The target was a serine-threonine/tyrosine-protein kinase catalytic domain-containing protein from fabids.

Target sequence: MLKINAKSDVYSYGVVLLEIITRKRPVDPSFTDGQHVIQWVRGHLKSKKDPVEILDPKLQGYPDTQIQEMLQALGISLLCTSNWADDRPTMKDMMALLREI

Starting nanobody, numbered sequentially along the chain: QVQLVESGGGLVQPGRSLRLSCAASGYSIRFRGMAWYRQAPGKQRELVASIIVPELIIYADSVKGRFTISRDNGKNTVYLQMNSLKPEDTAVYYCNVVLTNYWGQGTQVTVSS

Here is the predicted structure of the unmutated complex.
């Protein structure tokens, strides 16, 4: 039975989602200067590069509707890893959303 | 308590523009994701555009370059600017707060000659 605590558990889940979506480790050898996957993703977006490049390369050949769903999941993972705990969804919200996807 | 009210829909000719608004009350949209979906007759509801975090705006391929999602947090409102409208854009358009069951009632957009 999962033990769910506050917004810190949501943050950890968000990091797991990022790993799944990107196929990168939290501190992946391909990242510069030992940066965390969250910083890598946010830096990519700030550089105005195509967000599809963040996704696992094996997934990028998928139909457009699946790419949209993966990009929404990326957005959710970034919301879960917000620096402001009050801006993060609850774990209940996360489970309901993931069930619908 | 929480309400989303869409407006700005209507009947227009192909090639024209419409701007949809979604005013939220009882709920602040400032640090939340917002989305527009649409449902055409006989079809499943589909994502049109979303802005979940400021760094990532997602558009359906069918509307890229023609539609623009934006938000005004001071007015607690999200917008969908729809340019170069086509008959295939005909649908009921819904506003949604991402990660919630908060949906507006929808606004009809009809693009017809």
């Amino acid at each position: 039975m999962l033990k769910i605590n506050a917004k810190s558990d949501v943050y950890s889940y968000g990091v797991v989602l990022l790993e799944i979506i990107t196929r990168k480790r939290p501190v992946d050898p391909s990242f510069t200067d030992g940066q965390h996957v969250i910083q890598w993703v946010r830096g990519h977006l700030k550089s105005k590069k195509d967000p599809v490049e963040i996704l696992d390369p094996k997934l990028q050949g998928y139909p457009d509707t699946q790419i949209q769903e993966m990009l929404q999941a990326l957005g959710i993972s970034l919301l879960c890893t917000s620096n402001w705990a009050d801006d993060r969804p609850t774990m209940k919200d996360m489970m309901a959303l993931l069930r619908e996807i | 308590q929480v309400q989303l009210v869409e407006s700005g829909g209507g009947l227009v000719q192909p090639g024209r523009s419409l701007r949809l608004s979604c005013a939220a009350s009882g709920y602040s949209i400032r640090f939340r994701g917002m989305a527009w979906y649409r449902q055409a007759p006989g079809k499943q509801r589909e994502l049109v555009a979303s802005i979940i975090v400021p760094e990532l705006i997602i558009y359906a391929d069918s509307v890229k370059g023609r539609f623009t999602i934006s938000r005004d947090n001071g007015k607690n409102t999200v917008y969908l600017q729809m340019n170069s409208l086509k008959p295939e854009d005909t649908a009921v358009y819904y506003c949604n707060v991402v990660l919630t069951n908060y949906w507006g009632q929808g606004t009809q957009v009809t693009v017809s000659s």

All structures and binding outcomes were computed from a model, not measured.

The first candidate's mutation, Arg32 to Lys in CDR1, was predicted to be neutral for binding. Arginine had no stable partner, whereas lysine formed a salt bridge with the target's Asp93. Exposed charge pairs compete with water, which may explain the lack of benefit. The starting design remained the running best.

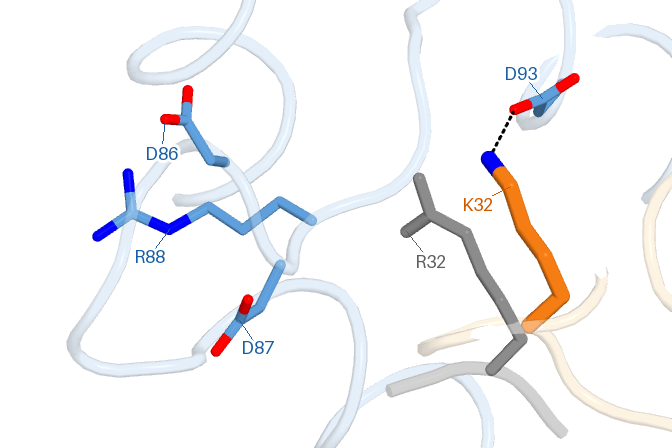
Arg32 to Lys near the target's Asp86, Asp87 and Asp93, with the old side chain gray, the new one orange and target residues blue. These views use one predicted model apiece and draw its polar contacts as dashes; only those that persist from model to model count as bonds in the text.

Following Val53 to Ser in CDR2, the modelled complex was more stable. Valine had rested against the target's Leu78 and Leu79, while serine sat against Gly75 and Leu79, and the pose shifted. The binder's Arg30 gained a hydrogen bond to the target's Asp86 backbone, Arg32 paired with target Glu100, and Phe31 traded target Asp87 for Leu79. A smaller side chain may have let the nanobody settle better against the helix. This became the running best.

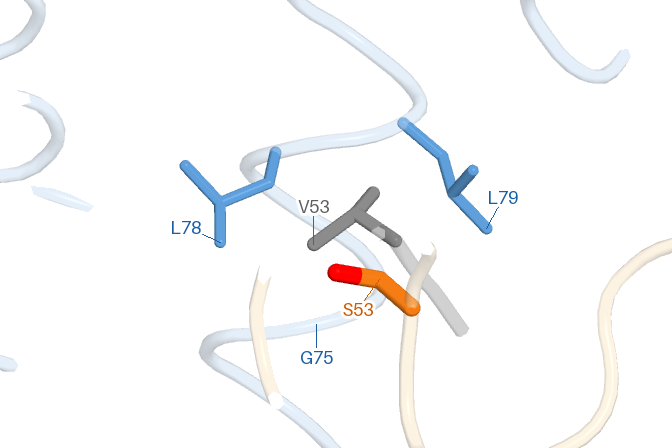
Val53 to Ser beside the target's Gly75, Leu78 and Leu79.

With Arg32 to Lys introduced into this design, predicted binding stayed about the same. Both side chains lay against the target's Leu97 and formed a salt bridge with its Glu100, so either long, positive residue seemed adequate. Arginine stayed.

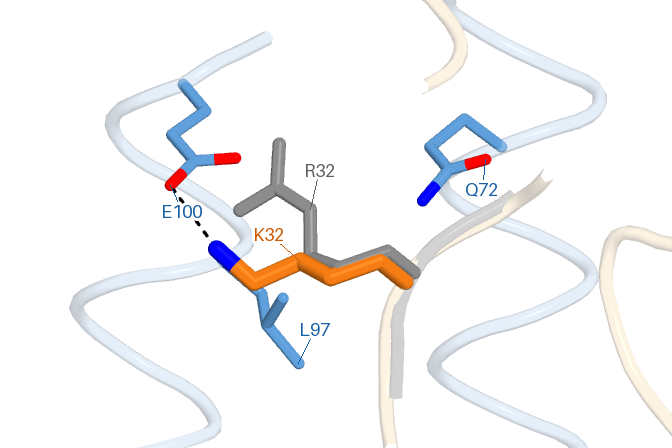
Arg32 to Lys with the target's Gln72, Leu97 and Glu100.

In models of the complex, the Ile52 to Thr variant bound less favorably than the running best. Isoleucine in CDR2 had covered the target's Leu71 and Gln72, while threonine met Gln72 and Gly75. Neighboring contacts rearranged, and the binder's Tyr27 lost its hydrogen bond to target Glu100. The smaller, more polar threonine probably covered this patch less well, and it was dropped.

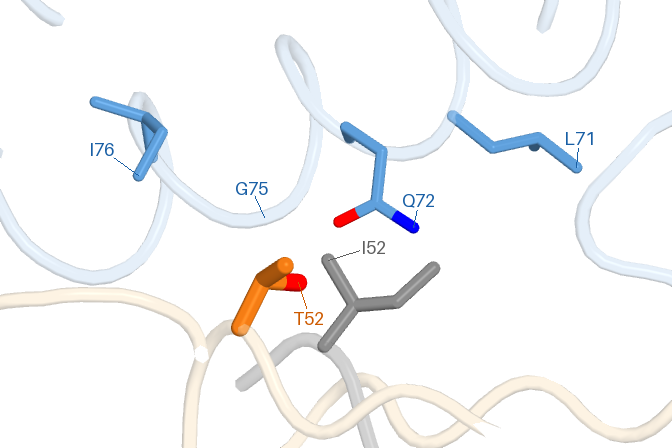
Ile52 to Thr among the target's Leu71, Gln72, Gly75 and Ile76.

The Val98 to Leu mutation in CDR3 had little effect on predicted binding. Valine had only grazed the target's Gln72, and the longer leucine reached it fully, but the binder's Leu99 lost contact with target Gln68. Gains and losses may have cancelled, and valine was kept.

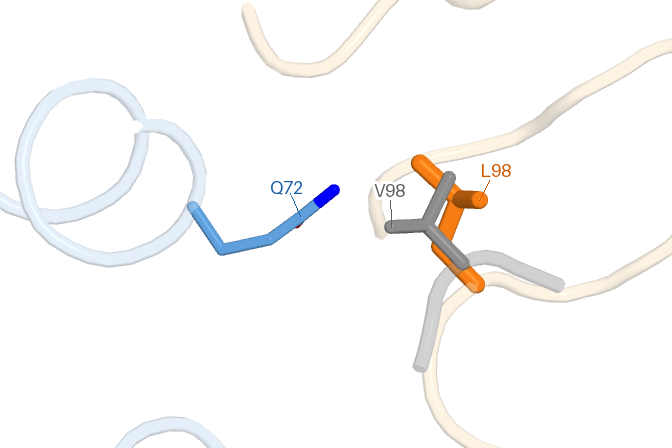
Val98 to Leu next to the target's Gln72.

Following Arg32 to Lys together with Leu56 to Val, the computed complex was less stable. Lysine preserved arginine's contacts and had been neutral alone, which pointed to the CDR2 valine. It still touched the target's Pro51 and Leu74, so the contacts gave no clear explanation, though a shorter side chain might fill that hydrophobic patch less snugly. Neither mutation was kept.

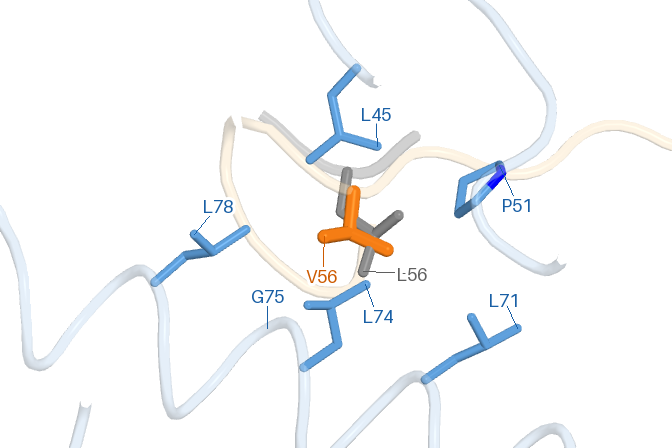
Leu56 to Val near the target's Pro51, Leu71, Leu74 and Leu78.

When Thr100 to Ala was introduced into CDR3, predicted binding hardly changed. Threonine had only brushed the target's Glu100, and alanine made no lasting contact, so there was apparently little to lose. The running best was unchanged.

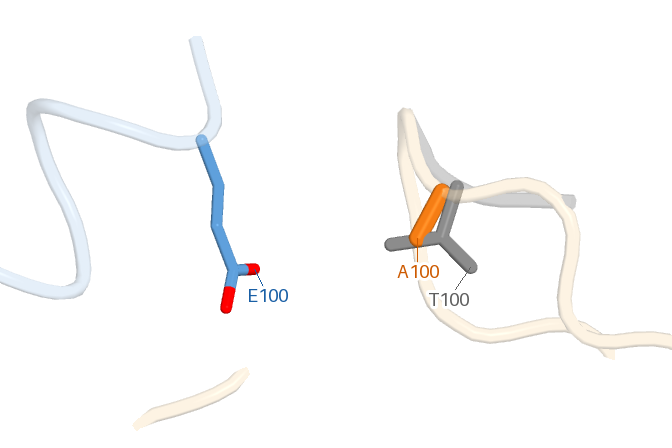
Thr100 to Ala near the target's Glu100.

In the models, the candidate combining Gly33 to Tyr and Glu55 to Leu bound far less favorably than the running best. It could not be placed reliably on the target, so its contacts were unknown. Gly33 in CDR1 had sat just within reach of the target's Gln72, where a ring might not fit, and Glu55 in CDR2 had formed a salt bridge with target Arg42, which leucine cannot do. Either could have been responsible, and both were discarded.

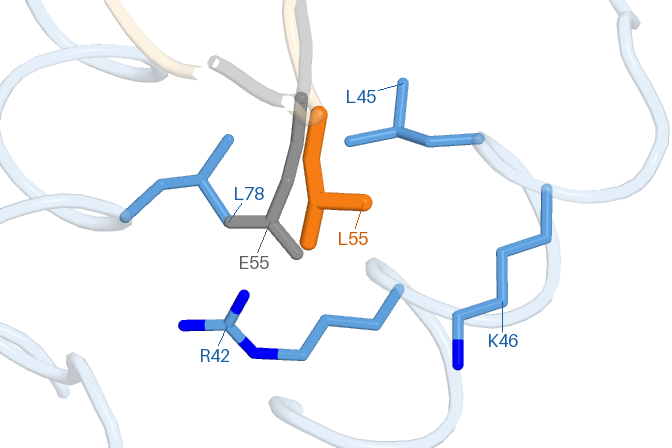
Glu55 to Leu with the target's Arg42, Leu45, Lys46 and Leu78.

The paired CDR1 mutations Tyr27 to Arg and Phe31 to Leu were predicted to hurt binding. Tyrosine had hydrogen-bonded to the target's Glu100, which arginine scarcely reached despite its complementary charge. Phenylalanine had nestled among the target's Leu79, Arg88, Pro89 and Leu97, whereas leucine met only Pro89 and Asp93. The binder's Arg30 also lost its hydrogen bond. The loop seemed less well anchored, though neither mutation was isolated, and the pair was dropped.

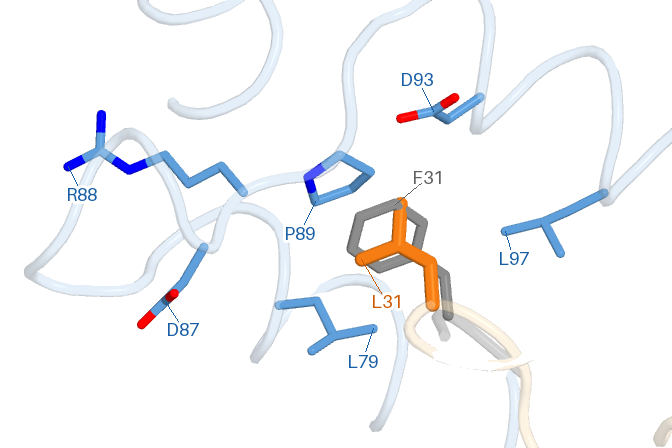
Phe31 to Leu among the target's Leu79, Arg88, Pro89, Asp93 and Leu97.

Following Pro54 to Phe in CDR2, the modelled complex was less stable. Proline had lightly touched the target's Leu79, and phenylalanine found no steady partner. The binder's Ser53 lost contact with target Gly75, and Tyr27 lost its hydrogen bond. Proline restricts the backbone, so its value may have lain in shaping the loop. It was retained.

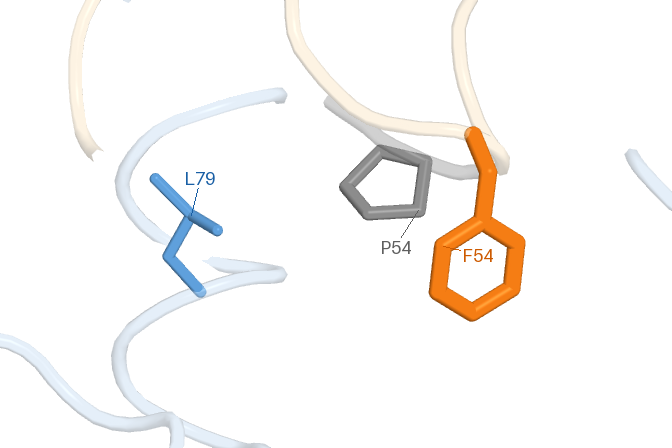
Pro54 to Phe near the target's Leu79.

With Tyr27 to Trp and Phe31 to Val introduced together, predicted binding weakened sharply, and no trustworthy arrangement of the complex emerged. Tryptophan lacks the hydroxyl that tyrosine could offer the target's Glu100, and valine is probably too short to span the surface from target Leu79 to Leu97. Their separate effects were unknown, and neither was kept.

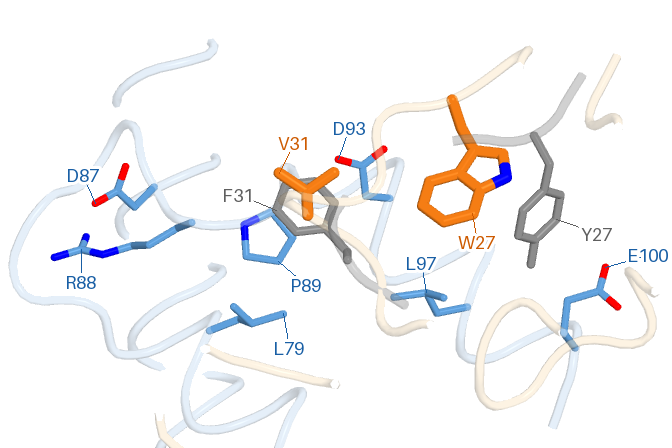
Phe31 to Val and Tyr27 to Trp with the target's Leu79, Pro89, Leu97 and Glu100.

In models of the complex, the candidate carrying Ile52 to Tyr and Leu99 to Arg bound more favorably than the running best. Tyrosine covered the target's Leu71 and Gln72, as isoleucine had, but with a broader side chain. In CDR3, leucine had touched the target's Gln68, Glu69, Gln72 and Ile101; arginine kept Glu69 and Ile101, placing positive charge beside an acid. New hydrogen bonds joined the binder's Gly33 backbone to target Gln72 and its Tyr37 to target Gln68. Either mutation might have improved the fit, and both entered the running best.

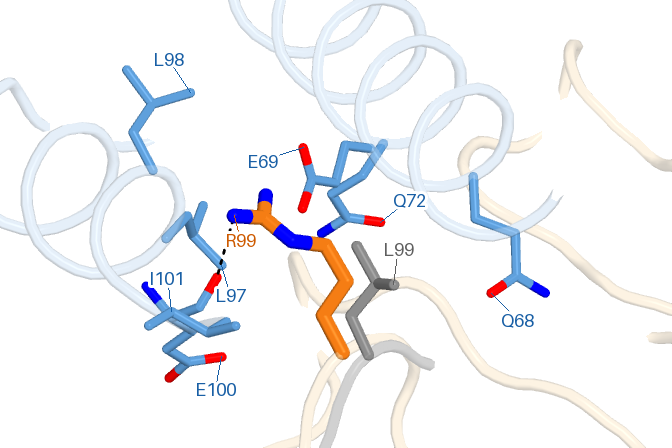
Leu99 to Arg near the target's Gln68, Glu69, Gln72 and Ile101.

The Thr100 to His mutation was predicted to help binding. Histidine lay against the target's Glu100, which threonine had only skimmed. The binder's Val98 also gained contact with target Gln68, while Arg99 left target Ile101. Since alanine had made no difference here, the ring's extra reach was a plausible explanation. This became the running best.

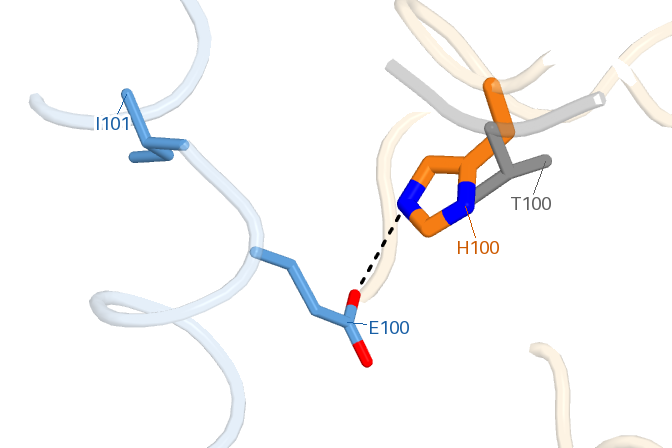
Thr100 to His beside the target's Glu100 and Ile101.

Following Tyr27 to Phe and Ser53 to Gly, the computed complex was less stable. Removing the tyrosine hydroxyl removed its hydrogen bond to the target's Glu100, and glycine gave up serine's contacts with target Gly75 and Leu79. Either loss could have mattered, so both original residues stayed.

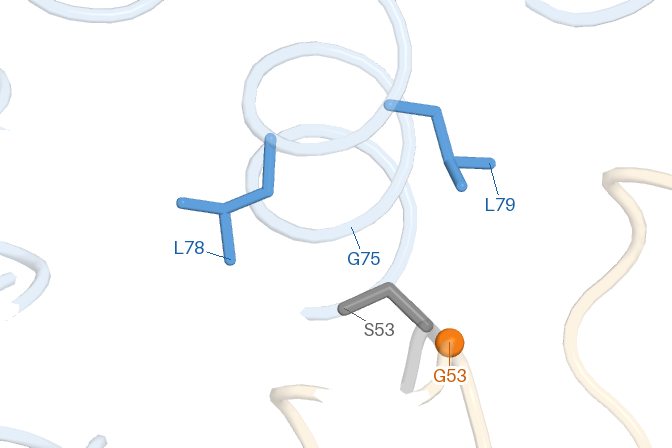
Ser53 to Gly beside the target's Gly75, Leu78 and Leu79.

When Arg32 to Lys and Ser53 to Arg were introduced together, predicted binding became much weaker. Lysine again kept the contacts at position 32, and its earlier neutrality made Arg53 the likelier cause. That arginine added the target's Leu78 to serine's partners, but the binder's Phe31 lost contact with target Asp93 and Glu55 no longer lay against target Arg42. A bulky, charged side chain probably suited this tight, nonpolar spot poorly. The pair was discarded.

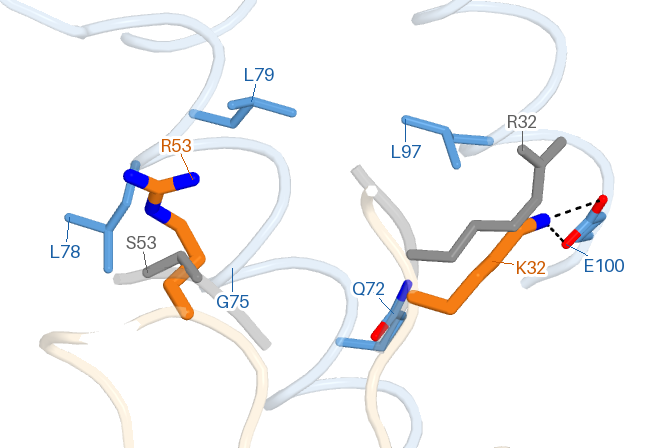
Ser53 to Arg and Arg32 to Lys with the target's Gly75, Leu78, Leu79, Leu97 and Glu100.

In the models, the Tyr52 to Glu variant bound far less favorably than the running best. Tyrosine had rested on the target's Leu71 and Gln72, whereas glutamate made only glancing contacts. The binder's Leu56 and Ile58 lost target Leu78 and Pro51, respectively, and Tyr27 lost its hydrogen bond. Like threonine earlier, glutamate probably offered too little nonpolar surface, with the added cost of an unpaired charge. Tyrosine stayed.

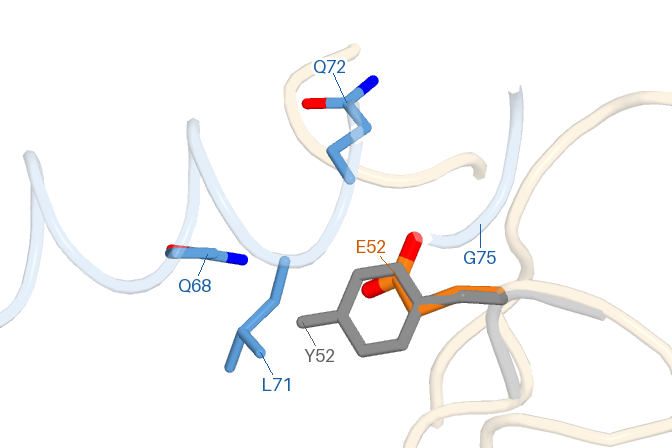
Tyr52 to Glu among the target's Gln68, Leu71, Gln72 and Gly75.

The best design overall carried Ile52 to Tyr, Val53 to Ser, Leu99 to Arg and Thr100 to His. It was predicted to bind far better than the starting nanobody, with moderate confidence in the modelled interface.

Final sequence: QVQLVESGGGLVQPGRSLRLSCAASGYSIRFRGMAWYRQAPGKQRELVASIYSPELIIYADSVKGRFTISRDNGKNTVYLQMNSLKPEDTAVYYCNVVRHNYWGQGTQVTVSS

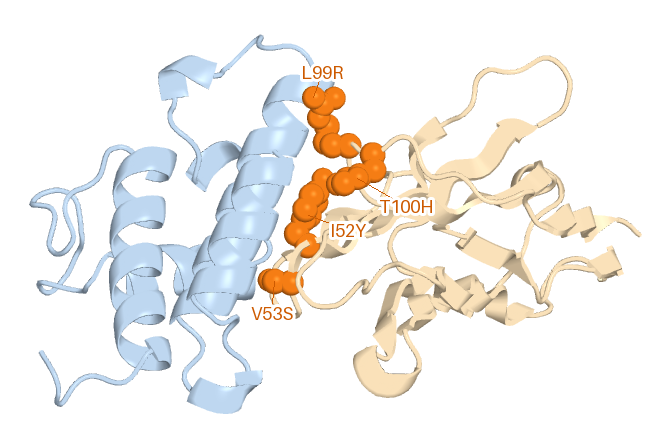
The whole final complex, with the target pale blue, the binder pale orange and side chains that differ from the start as orange spheres.

For this target, the predictions favored a close fit of CDR2 against the helix running from Leu71 to Leu79. That meant a large, uncharged side chain at binder position 52, a small serine at 53 and proline at 54, with Leu56 and Ile58 covering the hydrophobic patch around the target's Pro51 and Leu71. In CDR1, the favored designs kept Phe31 among the target's Leu79, Pro89 and Leu97, and Gly33 close to its Gln72.

Around this core, they matched the target's polar groups. The binder's Tyr27, His100 and either arginine or lysine at 32 met target Glu100, and Arg30 hydrogen-bonded to the target's Asp86 backbone. Binder Glu55 and Arg99 formed salt bridges with target Arg42 and Glu69, respectively.

The predictions argued against small polar or acidic residues at binder position 52, phenylalanine at 54 and, probably, bulk at 53 or a shorter side chain at 56. Replacing Tyr27, Phe31, Gly33 or Glu55 also looked risky, although those mutations were only tried in pairs.